Q: The target is a DUF1488 family protein from Hyphomicrobiales: MGSYRISVRRDIALAEFSVGVHDESCKSLARVDALSTMHAKKVARDLISLVRRRDPDGVFTVRRDLRPTA

The starting antibody Fv, numbered sequentially along each chain, is: VH: QVQLQQSGAELARPGASVKLSCKATGYDLINLNIQWVKQRPGQGMEWIGAIFIALGYTRYTQKFKGKATLTADKSSSTAFMQLRSLASEDSAVYYCARRYNDDYLNYFDYWGQGTTLTVSS VL: QAVVTQESALTTSPGETVTLTCRSSTGAVTTGNYPNWVQEKPDHLFTGLIGGTSNRVPGVPARFSGSLIGDKAALTITGAQTEDEAIYFCALLYSGTWVFGGGTKLTVL

Modelled complex:
Amino acid sequence: MGSYRISVRRDIALAEFSVGVHDESCKSLARVDALSTMHAKKVARDLISLVRRRDPDGVFTVRRDLRPTA
Amino acid sequence: QVQLQQSGAELARPGASVKLSCKATGYDLINLNIQWVKQRPGQGMEWIGAIFIALGYTRYTQKFKGKATLTADKSSSTAFMQLRSLASEDSAVYYCARRYNDDYLNYFDYWGQGTTLTVSS
Amino acid sequence: QAVVTQESALTTSPGETVTLTCRSSTGAVTTGNYPNWVQEKPDHLFTGLIGGTSNRVPGVPARFSGSLIGDKAALTITGAQTEDEAIYFCALLYSGTWVFGGGTKLTVL
Repeated sequence: MGSYRISVRRDIALAEFSVGVHDESCKSLARVDALSTMHAKKVARDLISLVRRRDPDGVFTVRRDLRPTA
Repeated sequence: QVQLQQSGAELARPGASVKLSCKATGYDLINLNIQWVKQRPGQGMEWIGAIFIALGYTRYTQKFKGKATLTADKSSSTAFMQLRSLASEDSAVYYCARRYNDDYLNYFDYWGQGTTLTVSS
Repeated sequence: QAVVTQESALTTSPGETVTLTCRSSTGAVTTGNYPNWVQEKPDHLFTGLIGGTSNRVPGVPARFSGSLIGDKAALTITGAQTEDEAIYFCALLYSGTWVFGGGTKLTVL
């Protein structure tokens, strides 16, 4: 049973979104680009589902990060 | 150790289709964001698109929409690129590469050896 | 369509510092373009060097560094070595699409 962080980041310079999932040790498991807010929400749900297939009892925290990457 | 192994050289006729492969080893499947690049002499390198193998999400440069189709087989950690309606300008070396992306890092790190496609009448 | 421009060729000597540049047709290169540098050696051997302006790919020698200089992205090789003779490509991200430069042939004599 692990704890995972879902991060939704908007890259203002690219006008795009990026959705990541990290485990409790802050290891990045995946990060996927998204083209819109709607795509970012779907990506987040799909990433949660993917991790739950590997860890069915996983607990997820969702964080939005809208700061520029630089 | 992380490796990308691409399929062998292809010879095709105009109008045909070809399917190129890129098998990843030494990765966790969730880490596989595979990029495809075309290199022609005198034309430089062109980014075709990307696929996230675990979920099948794809993105394409506008030029390659309709020309290239990216797919994946999760069980073998293999990405595929199908090129359709082949013409002489599709003759090139095609590379796959992994793009590593996290909160701080965004780079192409590992590259396949390339697959040479020759389209001849 | 964005065009990414690099020097076609540069010559340096072992031990010298050389800087390769990467210019965008759309304006100044910023960290939001995530400048990447890739090395090509003979027989199509590609290796990633730098991404996100200055982040070195693990295992890449410390003599390779990335930065922004003026309006351009830059790859600096501090203390060039004979094995650094290669073609160097930069790539810039524009609205989710990567654009590669034409590559710089670096000769180390």

All structures and outcomes here are computed predictions, not assay results.

In the first round, would H:Tyr57Lys with H:Asp103Asn make the binder better?

A: Probably not; it looks worse. H:Tyr57 rests against the target's Val32, Val43 and Asp46, hydrogen-bonding to the last. H:Asp103 forms a salt bridge with target Arg31, touches His22 and makes a backbone hydrogen bond with Arg9. The mutations remove a ring and a negative charge, and either could matter, but the variant cannot be placed reliably.

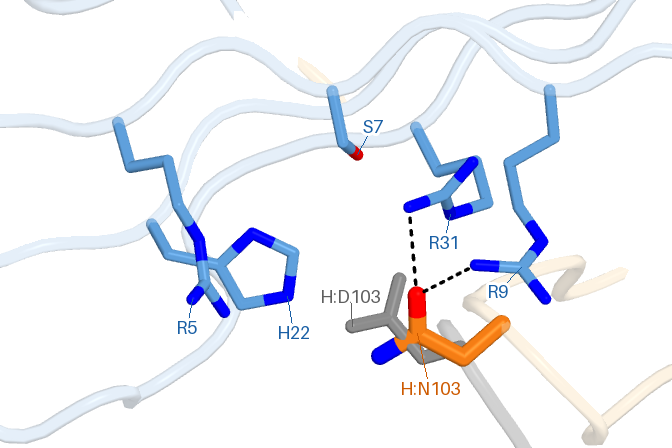
H:Asp103Asn near target Arg9, His22 and Arg31, with the old side chain gray, the new one orange and target residues blue. These views use one predicted model apiece and draw its polar contacts as dashes; the discussion ignores those that don't recur across predictions.

Q: Could H:Tyr57Ile with H:Asp103Ser cost the binder some grip?

A: Yes, the predicted grip loosens. Isoleucine is hydrophobic but lacks tyrosine's hydroxyl, and serine cannot form a salt bridge. These explanations are inferences, since the new binding geometry is uncertain.

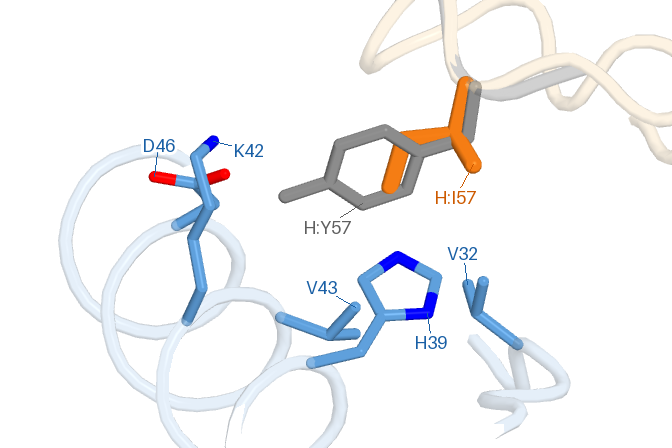
H:Tyr57Ile near target Val32, Val43 and Asp46.

Q: Do H:Leu55Ile and H:Asp103Glu make the binder stickier?

A: No, it is predicted to be about equally sticky, so the working design stays. H:Leu55 lies against the target's Asp46 and Leu47. Keeping a hydrophobic residue there and an acid at H:103 may explain the tolerance, though the new contacts are unclear.

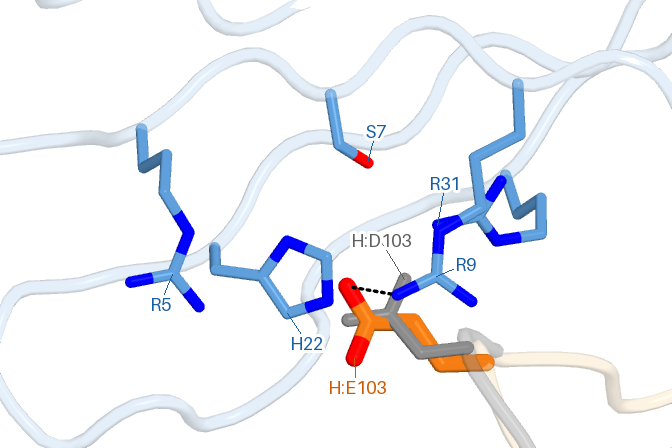
H:Asp103Glu near target Arg9, His22 and Arg31.

Q: Do H:Tyr57Arg and H:Arg99Lys improve recognition of the target?

A: No, predicted recognition worsens. H:Arg99 pairs with the target's Asp33. Lysine keeps the charge but offers fewer hydrogen-bond donors, while arginine at H:57 may suit the target's valines poorly. No dependable structure is available to test either idea.

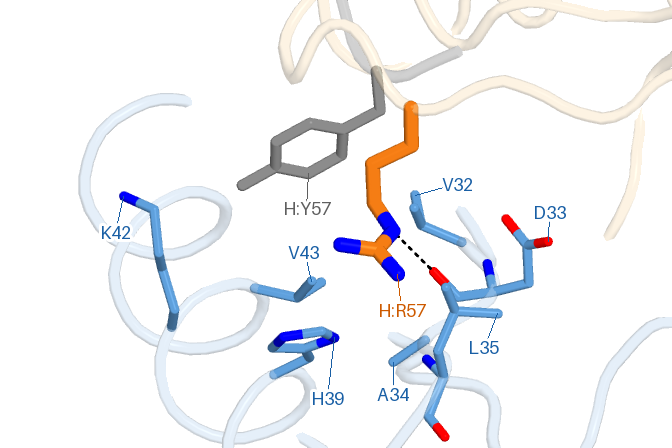
H:Tyr57Arg near target Val32, Lys42 and Val43.

Q: Is H:Ile30Tyr with L:Gly96Asp a gain or a loss for binding?

A: Seemingly a loss, by prediction. H:Ile30 nestles against the target's Leu29, Ala30 and Leu50, where tyrosine may be too bulky. L:Gly96 hydrogen-bonds through its backbone to target Glu16, which an aspartate could repel. The variant's position is too uncertain to confirm this.

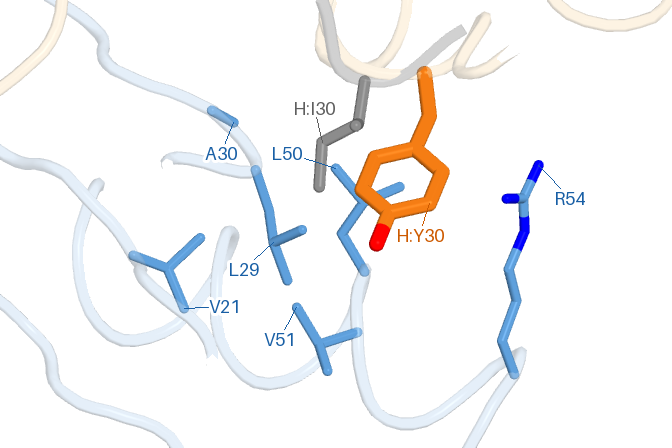
H:Ile30Tyr near target Leu29, Ala30 and Leu50.

Q: How would you categorise the effect of H:Asn101Phe with L:Leu93Tyr on affinity?

A: Strongly affinity-enhancing in the prediction, and this becomes the working design. In CDR-H3, H:Asn101 touches only the target's Arg31, whereas phenylalanine spreads across Ser18, Arg31 and Asp33 on the target's strands. L:Tyr93 keeps leucine's contact with target Leu14 and adds packing and a hydrogen bond to Glu16. H:Ile30 shifts from target Leu29 and Ala30 toward Arg54. The rings plausibly bury more surface, but their contributions cannot be separated.

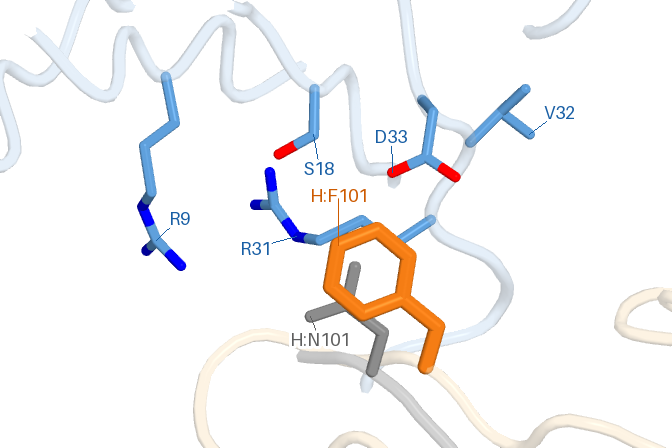
H:Asn101Phe near target Ser18, Arg31 and Asp33.

Q: Would L:Gly32Tyr with L:Tyr93Phe make the binder better?

A: Probably, yes, and both are carried forward. In CDR-L1, tyrosine lies against the target's Leu14, which glycine only grazes. L:Phe93 gives up the hydrogen bond to target Glu16 and keeps little contact, while L:Ser95 gains a hydrogen bond to the backbone of target Leu14. Closer engagement of that leucine may outweigh the loss.

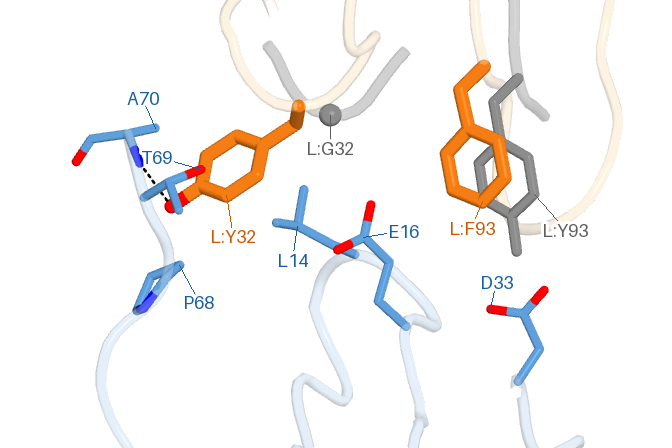
L:Gly32Tyr and L:Tyr93Phe near target Leu14, Glu16 and Asp33.

Q: Could H:Asp28Thr with H:Ile30Leu weaken the grip?

A: No, the predicted grip stays about as before, and neither mutation is kept. Threonine loses H:Asp28's salt bridge with the target's Arg54. Leucine still meets target Leu29 and Leu50 but leaves Ala30 and Arg54, and H:Phe52 picks up Ala30. The salt bridge seems dispensable in this combination.

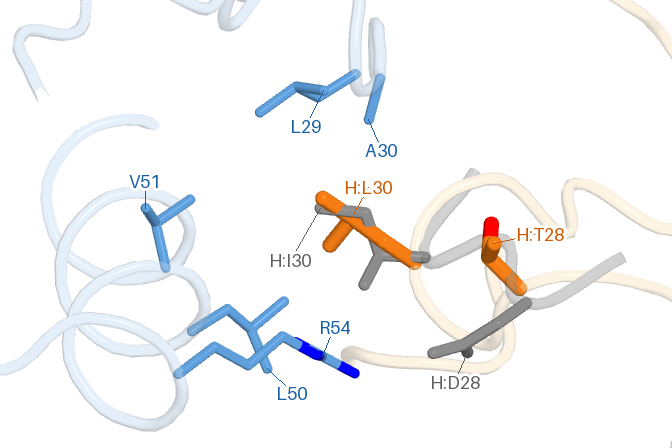
H:Ile30Leu and H:Asp28Thr near target Leu29, Leu50 and Arg54.

Q: Do H:Asn31Ile and H:Tyr57Asp make the binder stickier?

A: No, it is predicted to be far less sticky. H:Asn31 touches the target's Ala30, and isoleucine puts a branched, nonpolar group there. Aspartate at H:57 replaces a hydrogen-bond donor to target Asp46 with a like charge. Repulsion is plausible, but no trustworthy arrangement emerges.

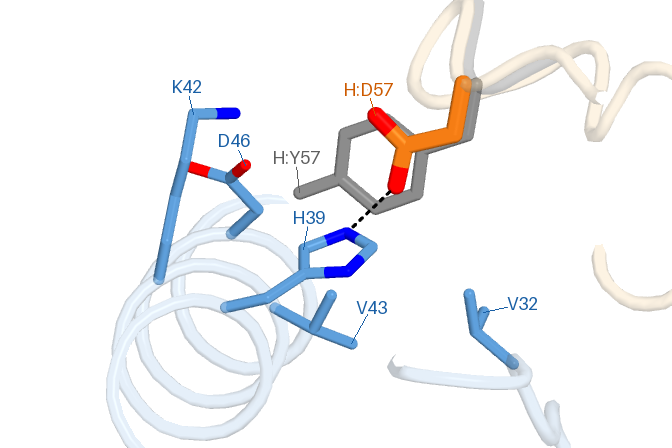
H:Tyr57Asp near target Val32, Val43 and Asp46.

Q: Do H:Tyr27Gln and H:Asp102Gln improve recognition?

A: No, predicted recognition worsens sharply. H:Tyr27 only brushes the target's Lys27, and glutamine makes no lasting contact. H:Gln102 keeps aspartate's contact with target Ser28 and adds a hydrogen bond to the Leu29 backbone, but neighboring H:Asp103 loses its salt bridge with Arg31. That loss may contribute, or H:Tyr27 may support its own loop.

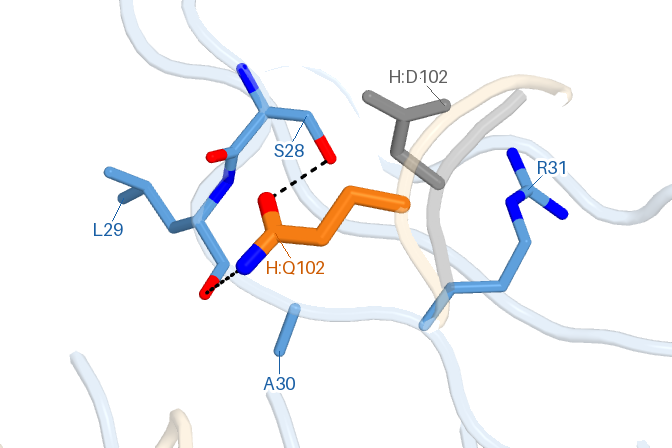
H:Asp102Gln near target Ser28, Leu29 and Arg31.

Q: Is H:Tyr57Glu with L:Ser95Thr a gain or a loss?

A: The prediction points to a loss. Glutamate gains a salt bridge with the target's Lys42 and a hydrogen bond to His39, but leaves Val32 and brings its negative charge close to Asp46 instead of hydrogen-bonding to it. L:Thr95 loses serine's bond to the backbone of target Leu14. The new bonds apparently do not compensate.

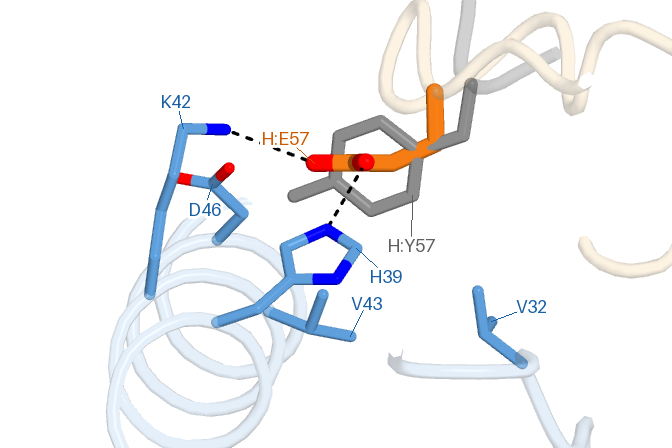
H:Tyr57Glu near target His39, Lys42 and Asp46.

Q: Which category fits H:Asn31Ser with L:Asn33Leu?

A: Affinity-enhancing, as modelled, and both join the working design. Serine trades asparagine's contact with the target's Ala30 for a faint one with Leu29, and L:33 has no consistent target contact before or after. The contacts do not explain the gain.

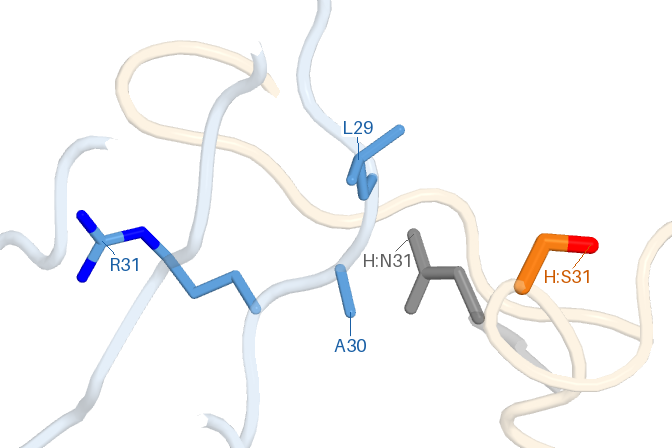
H:Asn31Ser near target Leu29, Ala30 and Arg31.

Q: Would L:Phe93Tyr with L:Ser95Ala make the binder better?

A: Probably not; it looks worse. Phenylalanine only skims the target's Glu16 and Asp33, whereas tyrosine hydrogen-bonds to Asp33. Alanine loses both serine's hydrogen bond to the target's Leu14 backbone and its contact with Ala15. An added bond evidently does not guarantee a better prediction.

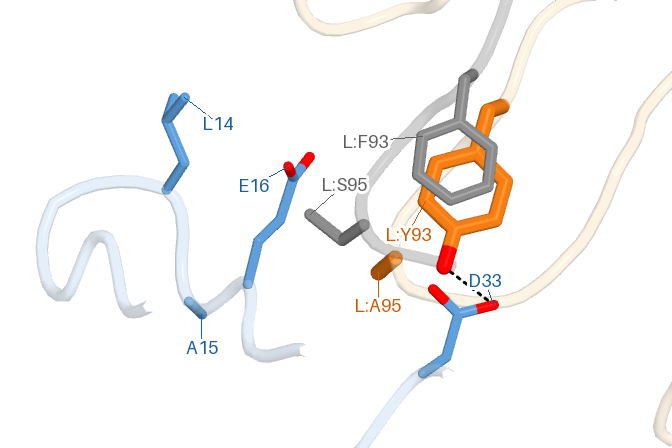
L:Ser95Ala and L:Phe93Tyr near target Leu14, Ala15 and Asp33.

Q: Could L:Tyr32Gly with L:Tyr34Arg cost some grip?

A: Yes, the computed grip loosens. In the working design, L:Tyr32 covers the target's Leu14, Arg67 and Thr69 and hydrogen-bonds to the Thr69 backbone; glycine retains only a trace of the Leu14 contact. At L:34, a hydrogen bond to target Arg67 gives way to a salt bridge with Glu16, which seems too little to replace what both tyrosines supply.

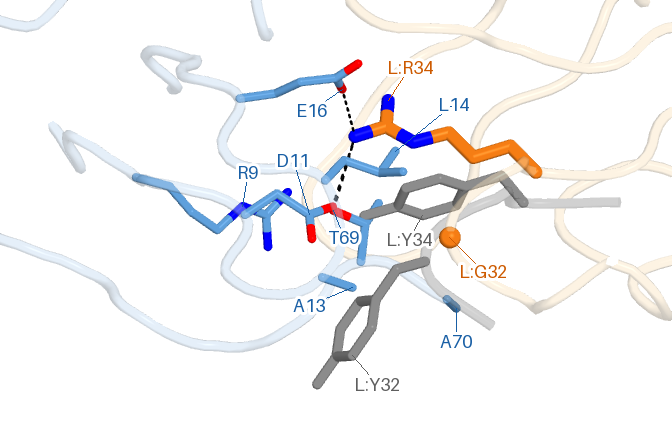
L:Tyr32Gly and L:Tyr34Arg near target Leu14, Glu16 and Thr69.

Q: Do L:Pro35Ala and L:Ser95Ala make the binder stickier?

A: No, predicted stickiness is about equal, and the working design stands. Neither residue at L:35 engages the target. L:Ala95 loses the hydrogen bond to target Leu14 but this time keeps Ala15, and L:Tyr34 gains a bond to Glu16. Serine therefore looks nonessential, which suggests that the earlier setback with L:Ser95Ala involves its partner, L:Phe93Tyr.

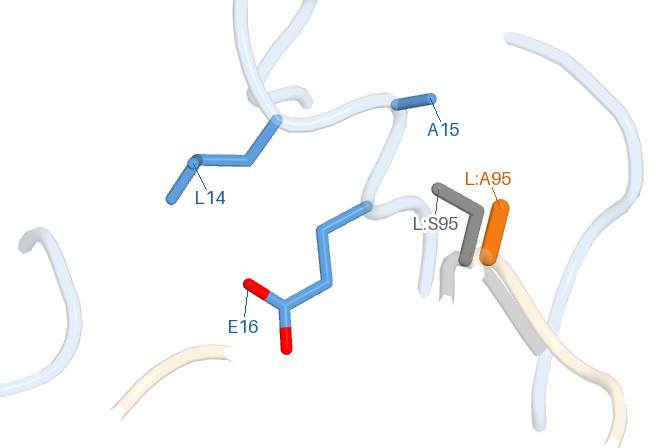
L:Ser95Ala near target Leu14, Ala15 and Glu16.

Q: Which design is best overall?

A: The one carrying H:Asn31Ser, H:Asn101Phe, L:Gly32Tyr, L:Asn33Leu and L:Leu93Phe. It is predicted to bind far better than the start, with a confidently modelled interface.

Its sequence is: VH: QVQLQQSGAELARPGASVKLSCKATGYDLISLNIQWVKQRPGQGMEWIGAIFIALGYTRYTQKFKGKATLTADKSSSTAFMQLRSLASEDSAVYYCARRYFDDYLNYFDYWGQGTTLTVSS VL: QAVVTQESALTTSPGETVTLTCRSSTGAVTTYLYPNWVQEKPDHLFTGLIGGTSNRVPGVPARFSGSLIGDKAALTITGAQTEDEAIYFCALFYSGTWVFGGGTKLTVL

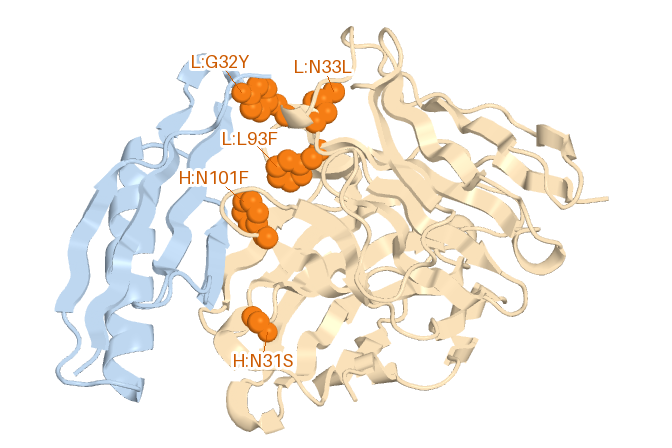
The whole final complex, with the target pale blue, the binder pale orange and side chains that differ from the start as orange spheres.

Q: What does this target want from a binder?

A: The predictions favor aromatic coverage: H:Phe101 over the target's Ser18 and Arg31, L:Tyr32 against its Leu14, Arg67 and Thr69, and H:Tyr57 between its Val32, Val43 and Asp46. They also favor hydrophobic side chains at H:30, H:52 and H:55 around the target's Leu29, Val32, Leu47 and Leu50, an acid at H:103 facing its Arg31, and arginine at H:99 facing its Asp33. The gains that lack a clear contact explanation come with a small H:Ser31 and a nonpolar L:Leu33, and phenylalanine looks preferable to tyrosine at L:93.

Every mutation is tested in a pair, so these preferences are inferences. The predictions discourage replacing H:Tyr57, whether with a charged or an aliphatic residue, neutralizing H:Asp103, and giving up the CDR-L1 tyrosines, even in exchange for a new salt bridge.